A binder at this site faces a mixed surface of loops and strands, where prolines and oily side chains lie beside acidic and basic ones. It has to cover the nonpolar patches without leaving charged groups buried and unpaired. The target is a DUF1834 family protein from a Deltaproteobacteria bacterium, possibly a single domain of it, and the binder is a 63-residue, three-helix miniprotein. All structures here are modelled, and every verdict on binding is a prediction drawn from them, not a measurement.

Target sequence: MNYGFDDYEAAILQALASLNTGTGGYLKTLKGYAGELDEDAALDNFIRGFPGVLVEVSEATYDAATMPFYLEEATVNLLVGSRSYRSEKAARGGSTGAYTILKDLRRLLLGKTLGLEIRPLQLVRQVKMTGLSPRAAKTAIYLAEYRLKNDYIAEEV

Starting binder: MFTKKELKAKRKERKQIFKEIEEISKKFGPGDPNIDLQIKKARKIKLDLLKKYSVKEILEILK

Each variant edits the reference, meaning the best binder so far.

Is there any binding benefit from I35→F + R43→K + L59→F? In helix 2, I35 rests on target P120, while R43 lies against target F69 and salt-bridges target D151. In helix 3, L59 covers target M1 and N2.

Prediction: None. It is a large liability, and no reliable pose emerges. The rings may be too bulky, or lysine may pair less well with the aspartate.

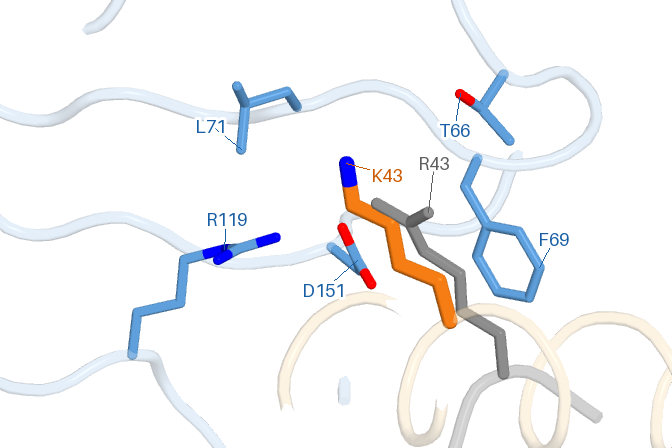
R43→K laid onto the reference pose near target F69, R119 and D151, with the old side chain gray, the new one orange and target residues blue. Each close-up shows one of several predicted models, with close polar atoms joined by dashes; the text goes by what most predictions agree on, which may be fewer bonds.

Would the binder bind better or worse after G31→D + K46→S + L50→Y? Loop residue G31 has no steady partner. In helix 2, K46 lies on target F69, and L50 on target P68 and I153.

Prediction: Better, and this variant becomes the reference. D31 hydrogen-bonds to target Q122, S46 still meets the target's F69, and Y50 rests on its P68. The added hydrogen bond and an aromatic face against proline could each help, though their shares cannot be separated.

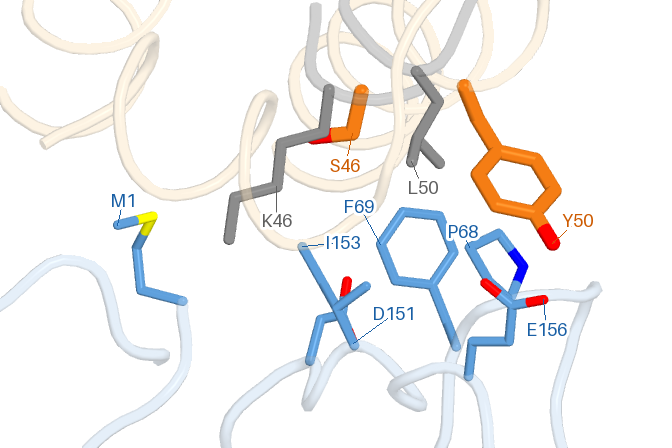
K46→S and L50→Y near target P68, F69 and I153.

Should R11→A + P30→G + I35→S be considered a gain-of-binding variant? R11 in helix 1 salt-bridges target E117, loop residue P30 sits on target G111, and I35 on target P120.

Prediction: No, it loses a great deal of binding. A11 and S35 lose touch, G30 only grazes its partner, and binder D36 drops its salt bridge to target R119. New packing on target K112 and P68 apparently cannot make up for this, and glycine may also slacken the loop.

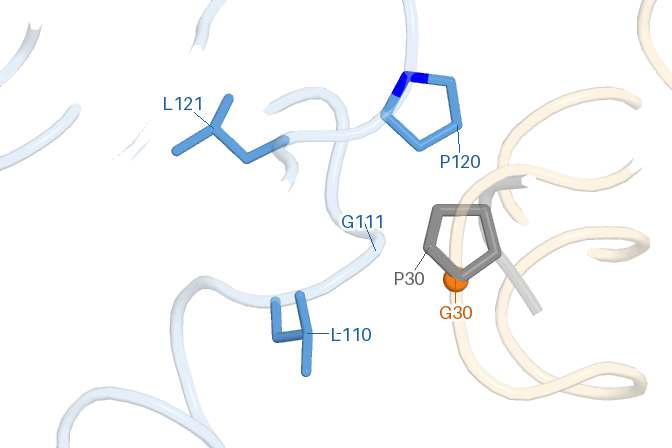
P30→G beside target G111 and P120.

Were the binder to carry R14→F + V55→Y + L62→K, how would it fare against the reference? R14 in helix 1 salt-bridges target E117. In helix 3, V55 touches target I153, A154 and E155, and L62 covers target M1.

Prediction: Likely far worse, with no dependable placement on the target. Phenylalanine cannot pair with glutamate, tyrosine may crowd the valine's space, and lysine brings charge to an oily contact.

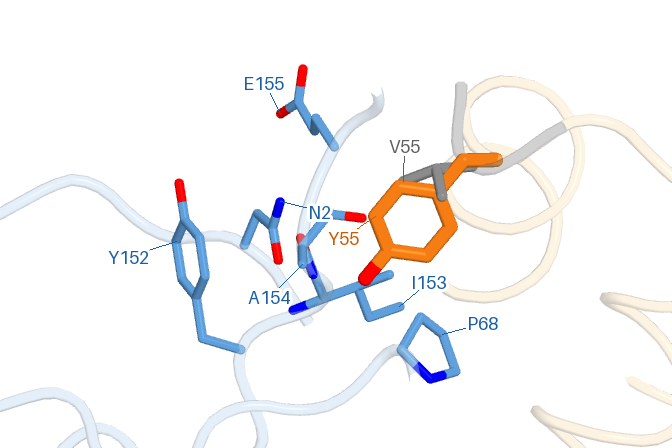
V55→Y laid onto the reference pose near target I153, A154 and E155.

Would R14→L + F18→R tighten or loosen the grip? R14 pairs with target E117, and F18, a helical turn along, lies across target E117 and I118.

Prediction: Loosen it greatly, leaving the pose uncertain. An arginine at 18 evidently does not replace the original pairing, perhaps because moving the charge also costs the aromatic packing.

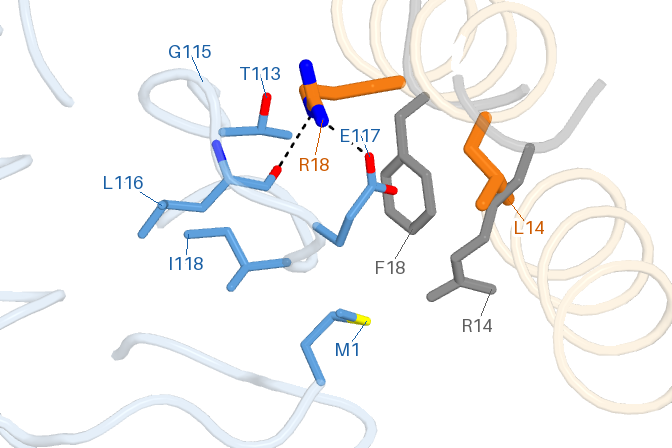
R14→L and F18→R near target E117 and I118.

Quick question: does S46→Y + I58→M make the binder bind better? S46 touches target F69, and I58 in helix 3 just brushes target I153.

Prediction: No, it binds much worse. Y46 keeps that contact and hydrogen-bonds to target E117, while M58 settles on target I153. However, binder P30, R43 and L59 lose packing on target G111, D151 and N2, respectively, suggesting that the local gains shift the wider fit.

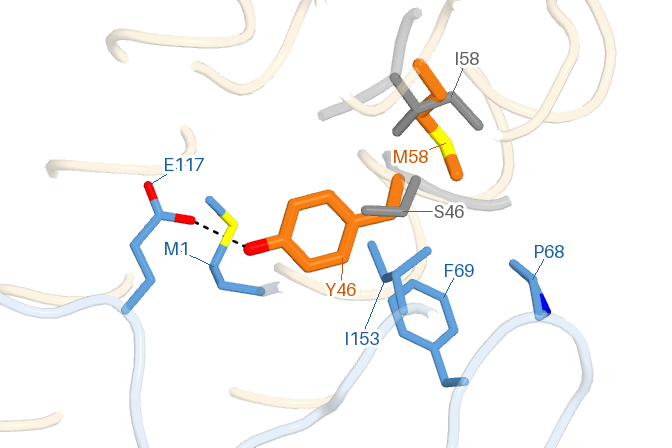
S46→Y and I58→M near target F69, E117 and I153.

Does F18→N + I39→R bring any binding benefit? F18 covers target E117 and I118, and I39 in helix 2 leans on target R119.

Prediction: None. It is a severe liability, with no trustworthy pose. Asparagine offers little nonpolar surface, and the new arginine may repel the target's own.

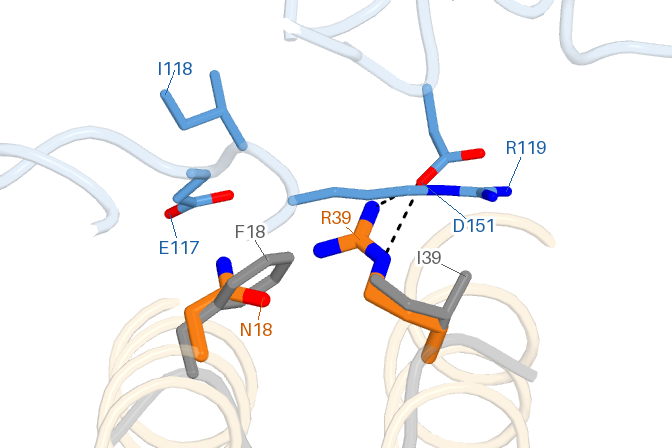
F18→N and I39→R near target E117, I118 and R119.

Is binding better or worse after D36→S + R43→A + L62→K? In helix 2, D36 salt-bridges target R119 and R43 salt-bridges target D151, while L62 rests on target M1.

Prediction: Far worse, apparently, and the model cannot place the binder with confidence. Serine and alanine cannot form those ion pairs, and lysine probably suits methionine poorly.

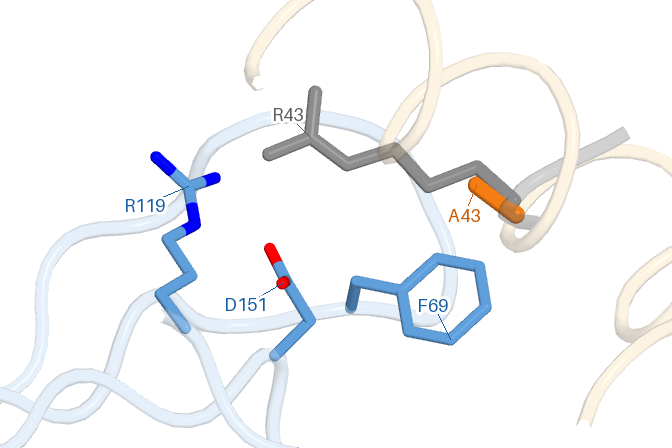
R43→A near target F69, R119 and D151.

Does D31→S + P33→K + Y50→L count as a gain-of-binding variant? D31 hydrogen-bonds to target Q122, P33 at the start of helix 2 has no steady partner, and Y50 lies on target P68.

Prediction: No, it loses binding heavily and has no convincing pose. Leucine served at 50 in the starting binder, so it is unlikely to be the whole cause. Serine may fall short of the glutamine, and removing proline may unsettle the turn into the helix.

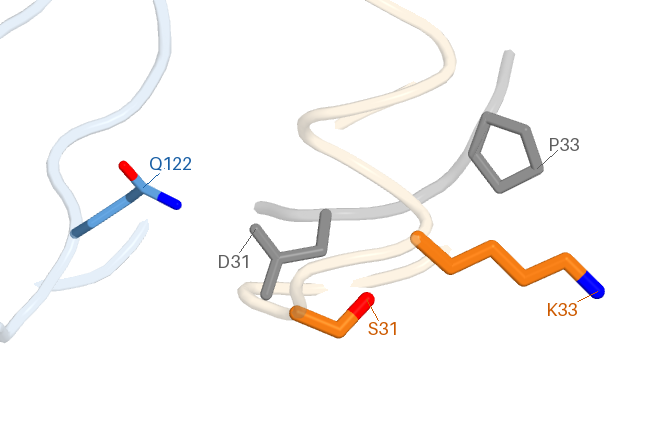
D31→S and P33→K with target Q122.

How would a binder carrying E22→K + I58→A compare with the reference? E22 in helix 1 only skims target T113 in this pose, as I58 does target I153.

Prediction: Likely far worse. K22 still skims the threonine and A58 loses touch. Binder Y50 slides from target P68 to I153, L47 picks up that proline, and R43 stops packing on target D151. These modest changes do not readily explain so large a drop.

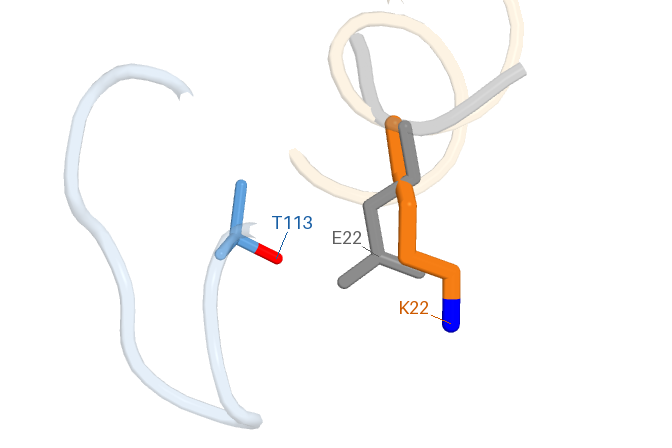
E22→K beside target T113.

Would F18→H + S46→F + Y50→L tighten or loosen the hold? F18 lies on target E117 and I118, S46 on target F69, and Y50 on target P68.

Prediction: Loosen it sharply, with no reliable pose. Histidine is a smaller, more polar ring than phenylalanine, and a rigid ring at 46 may disturb the fit, as suspected for tyrosine.

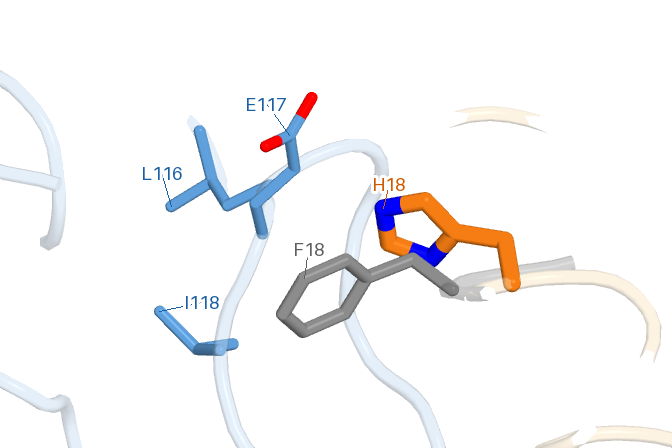
F18→H laid onto the reference pose near target L116, E117 and I118.

Does R43→N + E57→K make the binder bind better? R43 packs against target F69 and salt-bridges target D151, but also sits near the positive target R119. E57 in helix 3 has no steady partner.

Prediction: Yes, binding goes up, and this becomes the reference. N43 keeps the packing and hydrogen-bonds to target D151, and binder L47 gains contact with target P68. A neutral amide plausibly satisfies the aspartate without repelling the arginine. K57 makes no steady contact but could contribute indirectly.

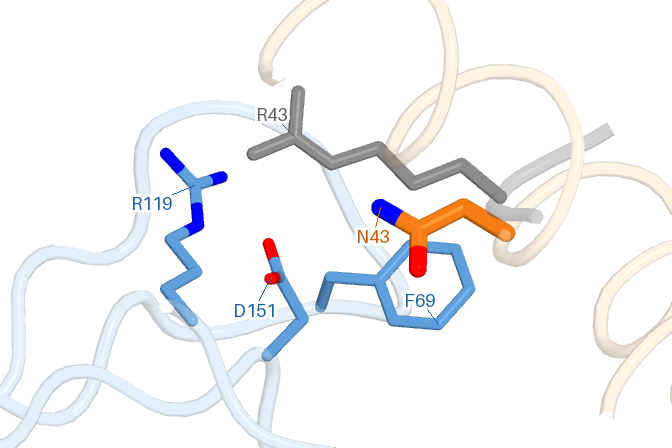
R43→N among target F69, R119 and D151.

Is any binding benefit expected from F18→Y + I58→M + L62→A? F18 covers target E117 and I118, I58 grazes target I153, and L62 sits on target M1.

Prediction: None. It is a major liability. Y18 keeps its partners, but M58 and A62 make no steady contact, binder V55 leaves target I153 and E155, and L59 leaves target M1. Helix 3 seems to lose its hold, which new helix 1 contacts with target M1 and K112 do not offset.

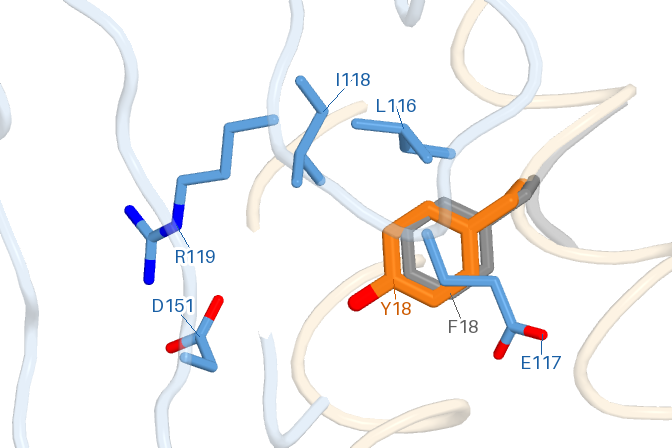
F18→Y near target E117, I118 and R119.

Would binding be better or worse after F18→H + S25→R? F18 rests on target E117 and I118. S25, late in helix 1, hydrogen-bonds to the backbone of target G111 and touches target P120.

Prediction: Much worse, apparently, with the placement in doubt. Arginine probably cannot fit where serine approaches the backbone so closely, and histidine may also weaken the packing.

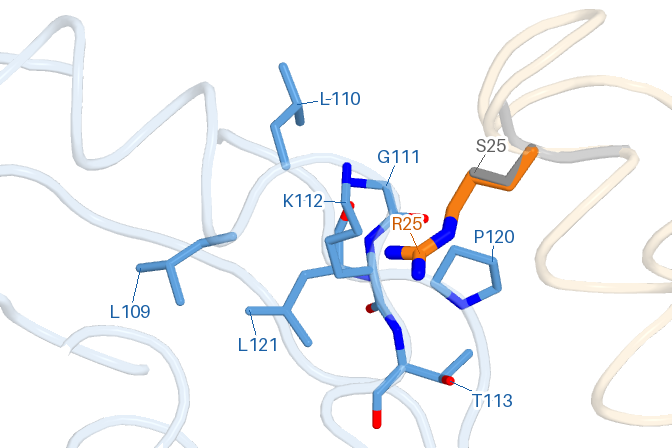
S25→R laid onto the reference pose near target G111, K112 and P120.

Should L47→F + Y50→R be called a gain-of-binding variant? Both original side chains reach from helix 2 to target P68.

Prediction: No, binding is about neutral, and the reference stays. F47 spans target P68 and F69, while R50 keeps the proline contact and hydrogen-bonds to the backbone of target A154. These additions may balance the loss of the tyrosine ring.

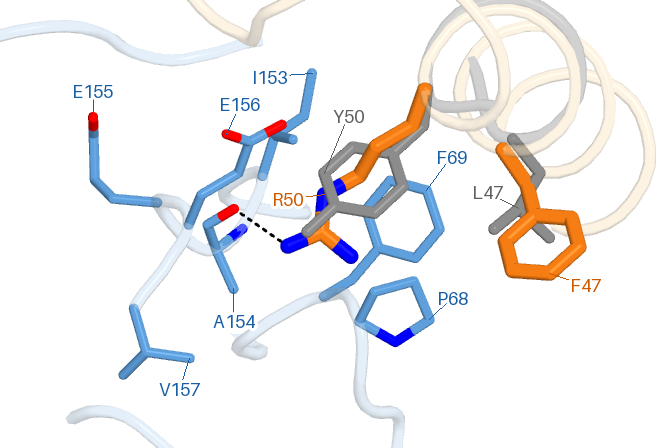
L47→F and Y50→R near target P68, F69 and A154.

Were the binder to carry L47→I + L62→M, how would it fare? L47 touches target P68, and L62 touches target M1.

Prediction: Likely worse than the reference. M62 keeps its partner, but I47 trades target P68 for F69. Isoleucine branches near the backbone, which may limit its reach and suits a helix less well.

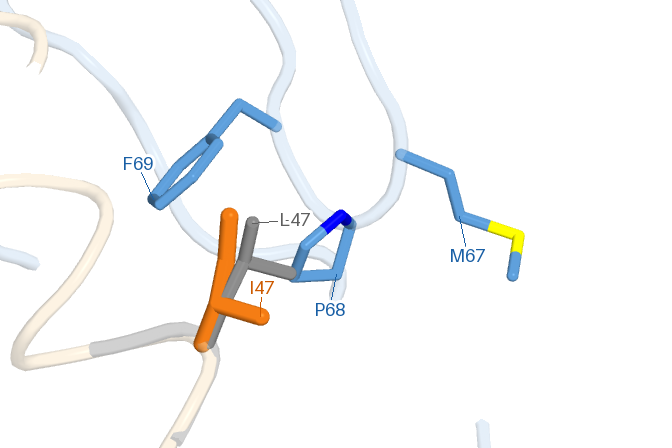
L47→I near target M67, P68 and F69.

Would R14→Q + I58→Y + L62→Y tighten or loosen the grip? R14 packs on and salt-bridges target E117, I58 brushes target I153, and L62 covers target M1.

Prediction: Loosen it. Q14 hardly reaches the glutamate. Y58 and Y62 lie on target I153 and M1, but binder V55 and L59 lose those same partners. The rings seem to replace existing packing while the salt bridge is lost.

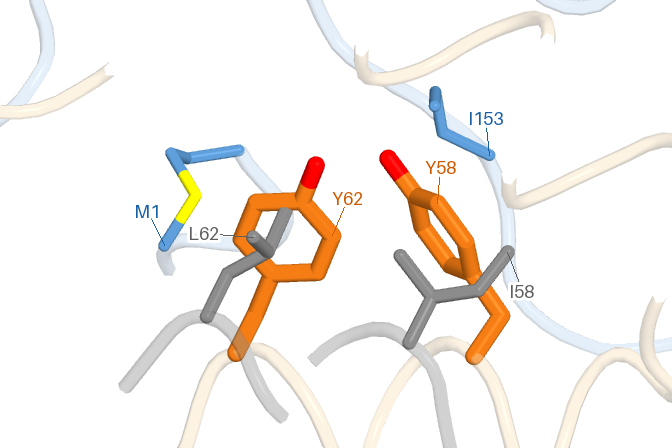
I58→Y and L62→Y near target M1 and I153.

Does K15→V + I21→Y + I35→T improve binding? In helix 1, K15 grazes target E117, and I21 joins I35 of helix 2 against target P120.

Prediction: No, it binds far worse. V15 and T35 have no steady partner, while Y21 spreads over target R119 and P120. Despite new packing on target K112 and D151, binder S25 and P30 release target G111, and D31 releases target Q122. The larger ring may push this end of the binder away.

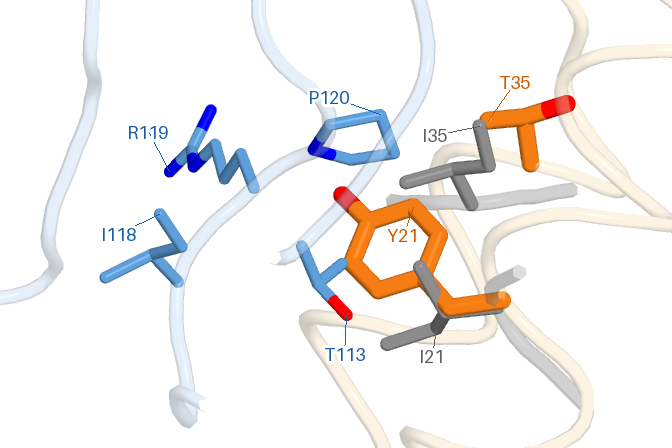
I21→Y and I35→T near target R119 and P120.

The best design overall carries G31→D + R43→N + K46→S + L50→Y + E57→K. It is predicted to bind far better than the start, and its modelled interface is confident.

Final binder: MFTKKELKAKRKERKQIFKEIEEISKKFGPDDPNIDLQIKKANKISLDLYKKYSVKKILEILK

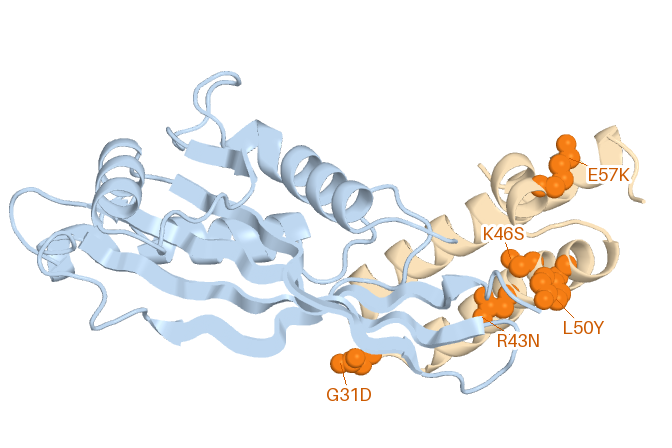
The final complex, with the target pale blue, the binder pale orange and the side chains that differ from the start as orange spheres.

What does this target want from a binder? Since the edits came in groups, each preference is an inference. Along the target loop from G111 to Q122, the predictions favor the binder's nonpolar I21 and I35 around the proline, F18 against the isoleucine, and I39 along the arginine. They favor opposite charges, with binder R14 facing target E117 and D36 facing target R119. Binder E22, the small S25 and D31 hydrogen-bond to target T113, G111 and Q122, with P30 packed alongside.

Toward target D151, the predictions favor a neutral hydrogen-bond donor at binder position 43. Beside target P68 and F69, they favor a small residue at 46 and leucine with tyrosine at 47 and 50, though phenylalanine with arginine does about as well. Aliphatic V55, L59 and L62 hold helix 3 against target I153 and M1.

The predictions discourage bulk at binder positions 21, 25 and 46, polar replacements at 18 and 35, losing the charge at 14, and positive charge facing target R119. They also warn against new contacts that come at the cost of those already holding the interface together.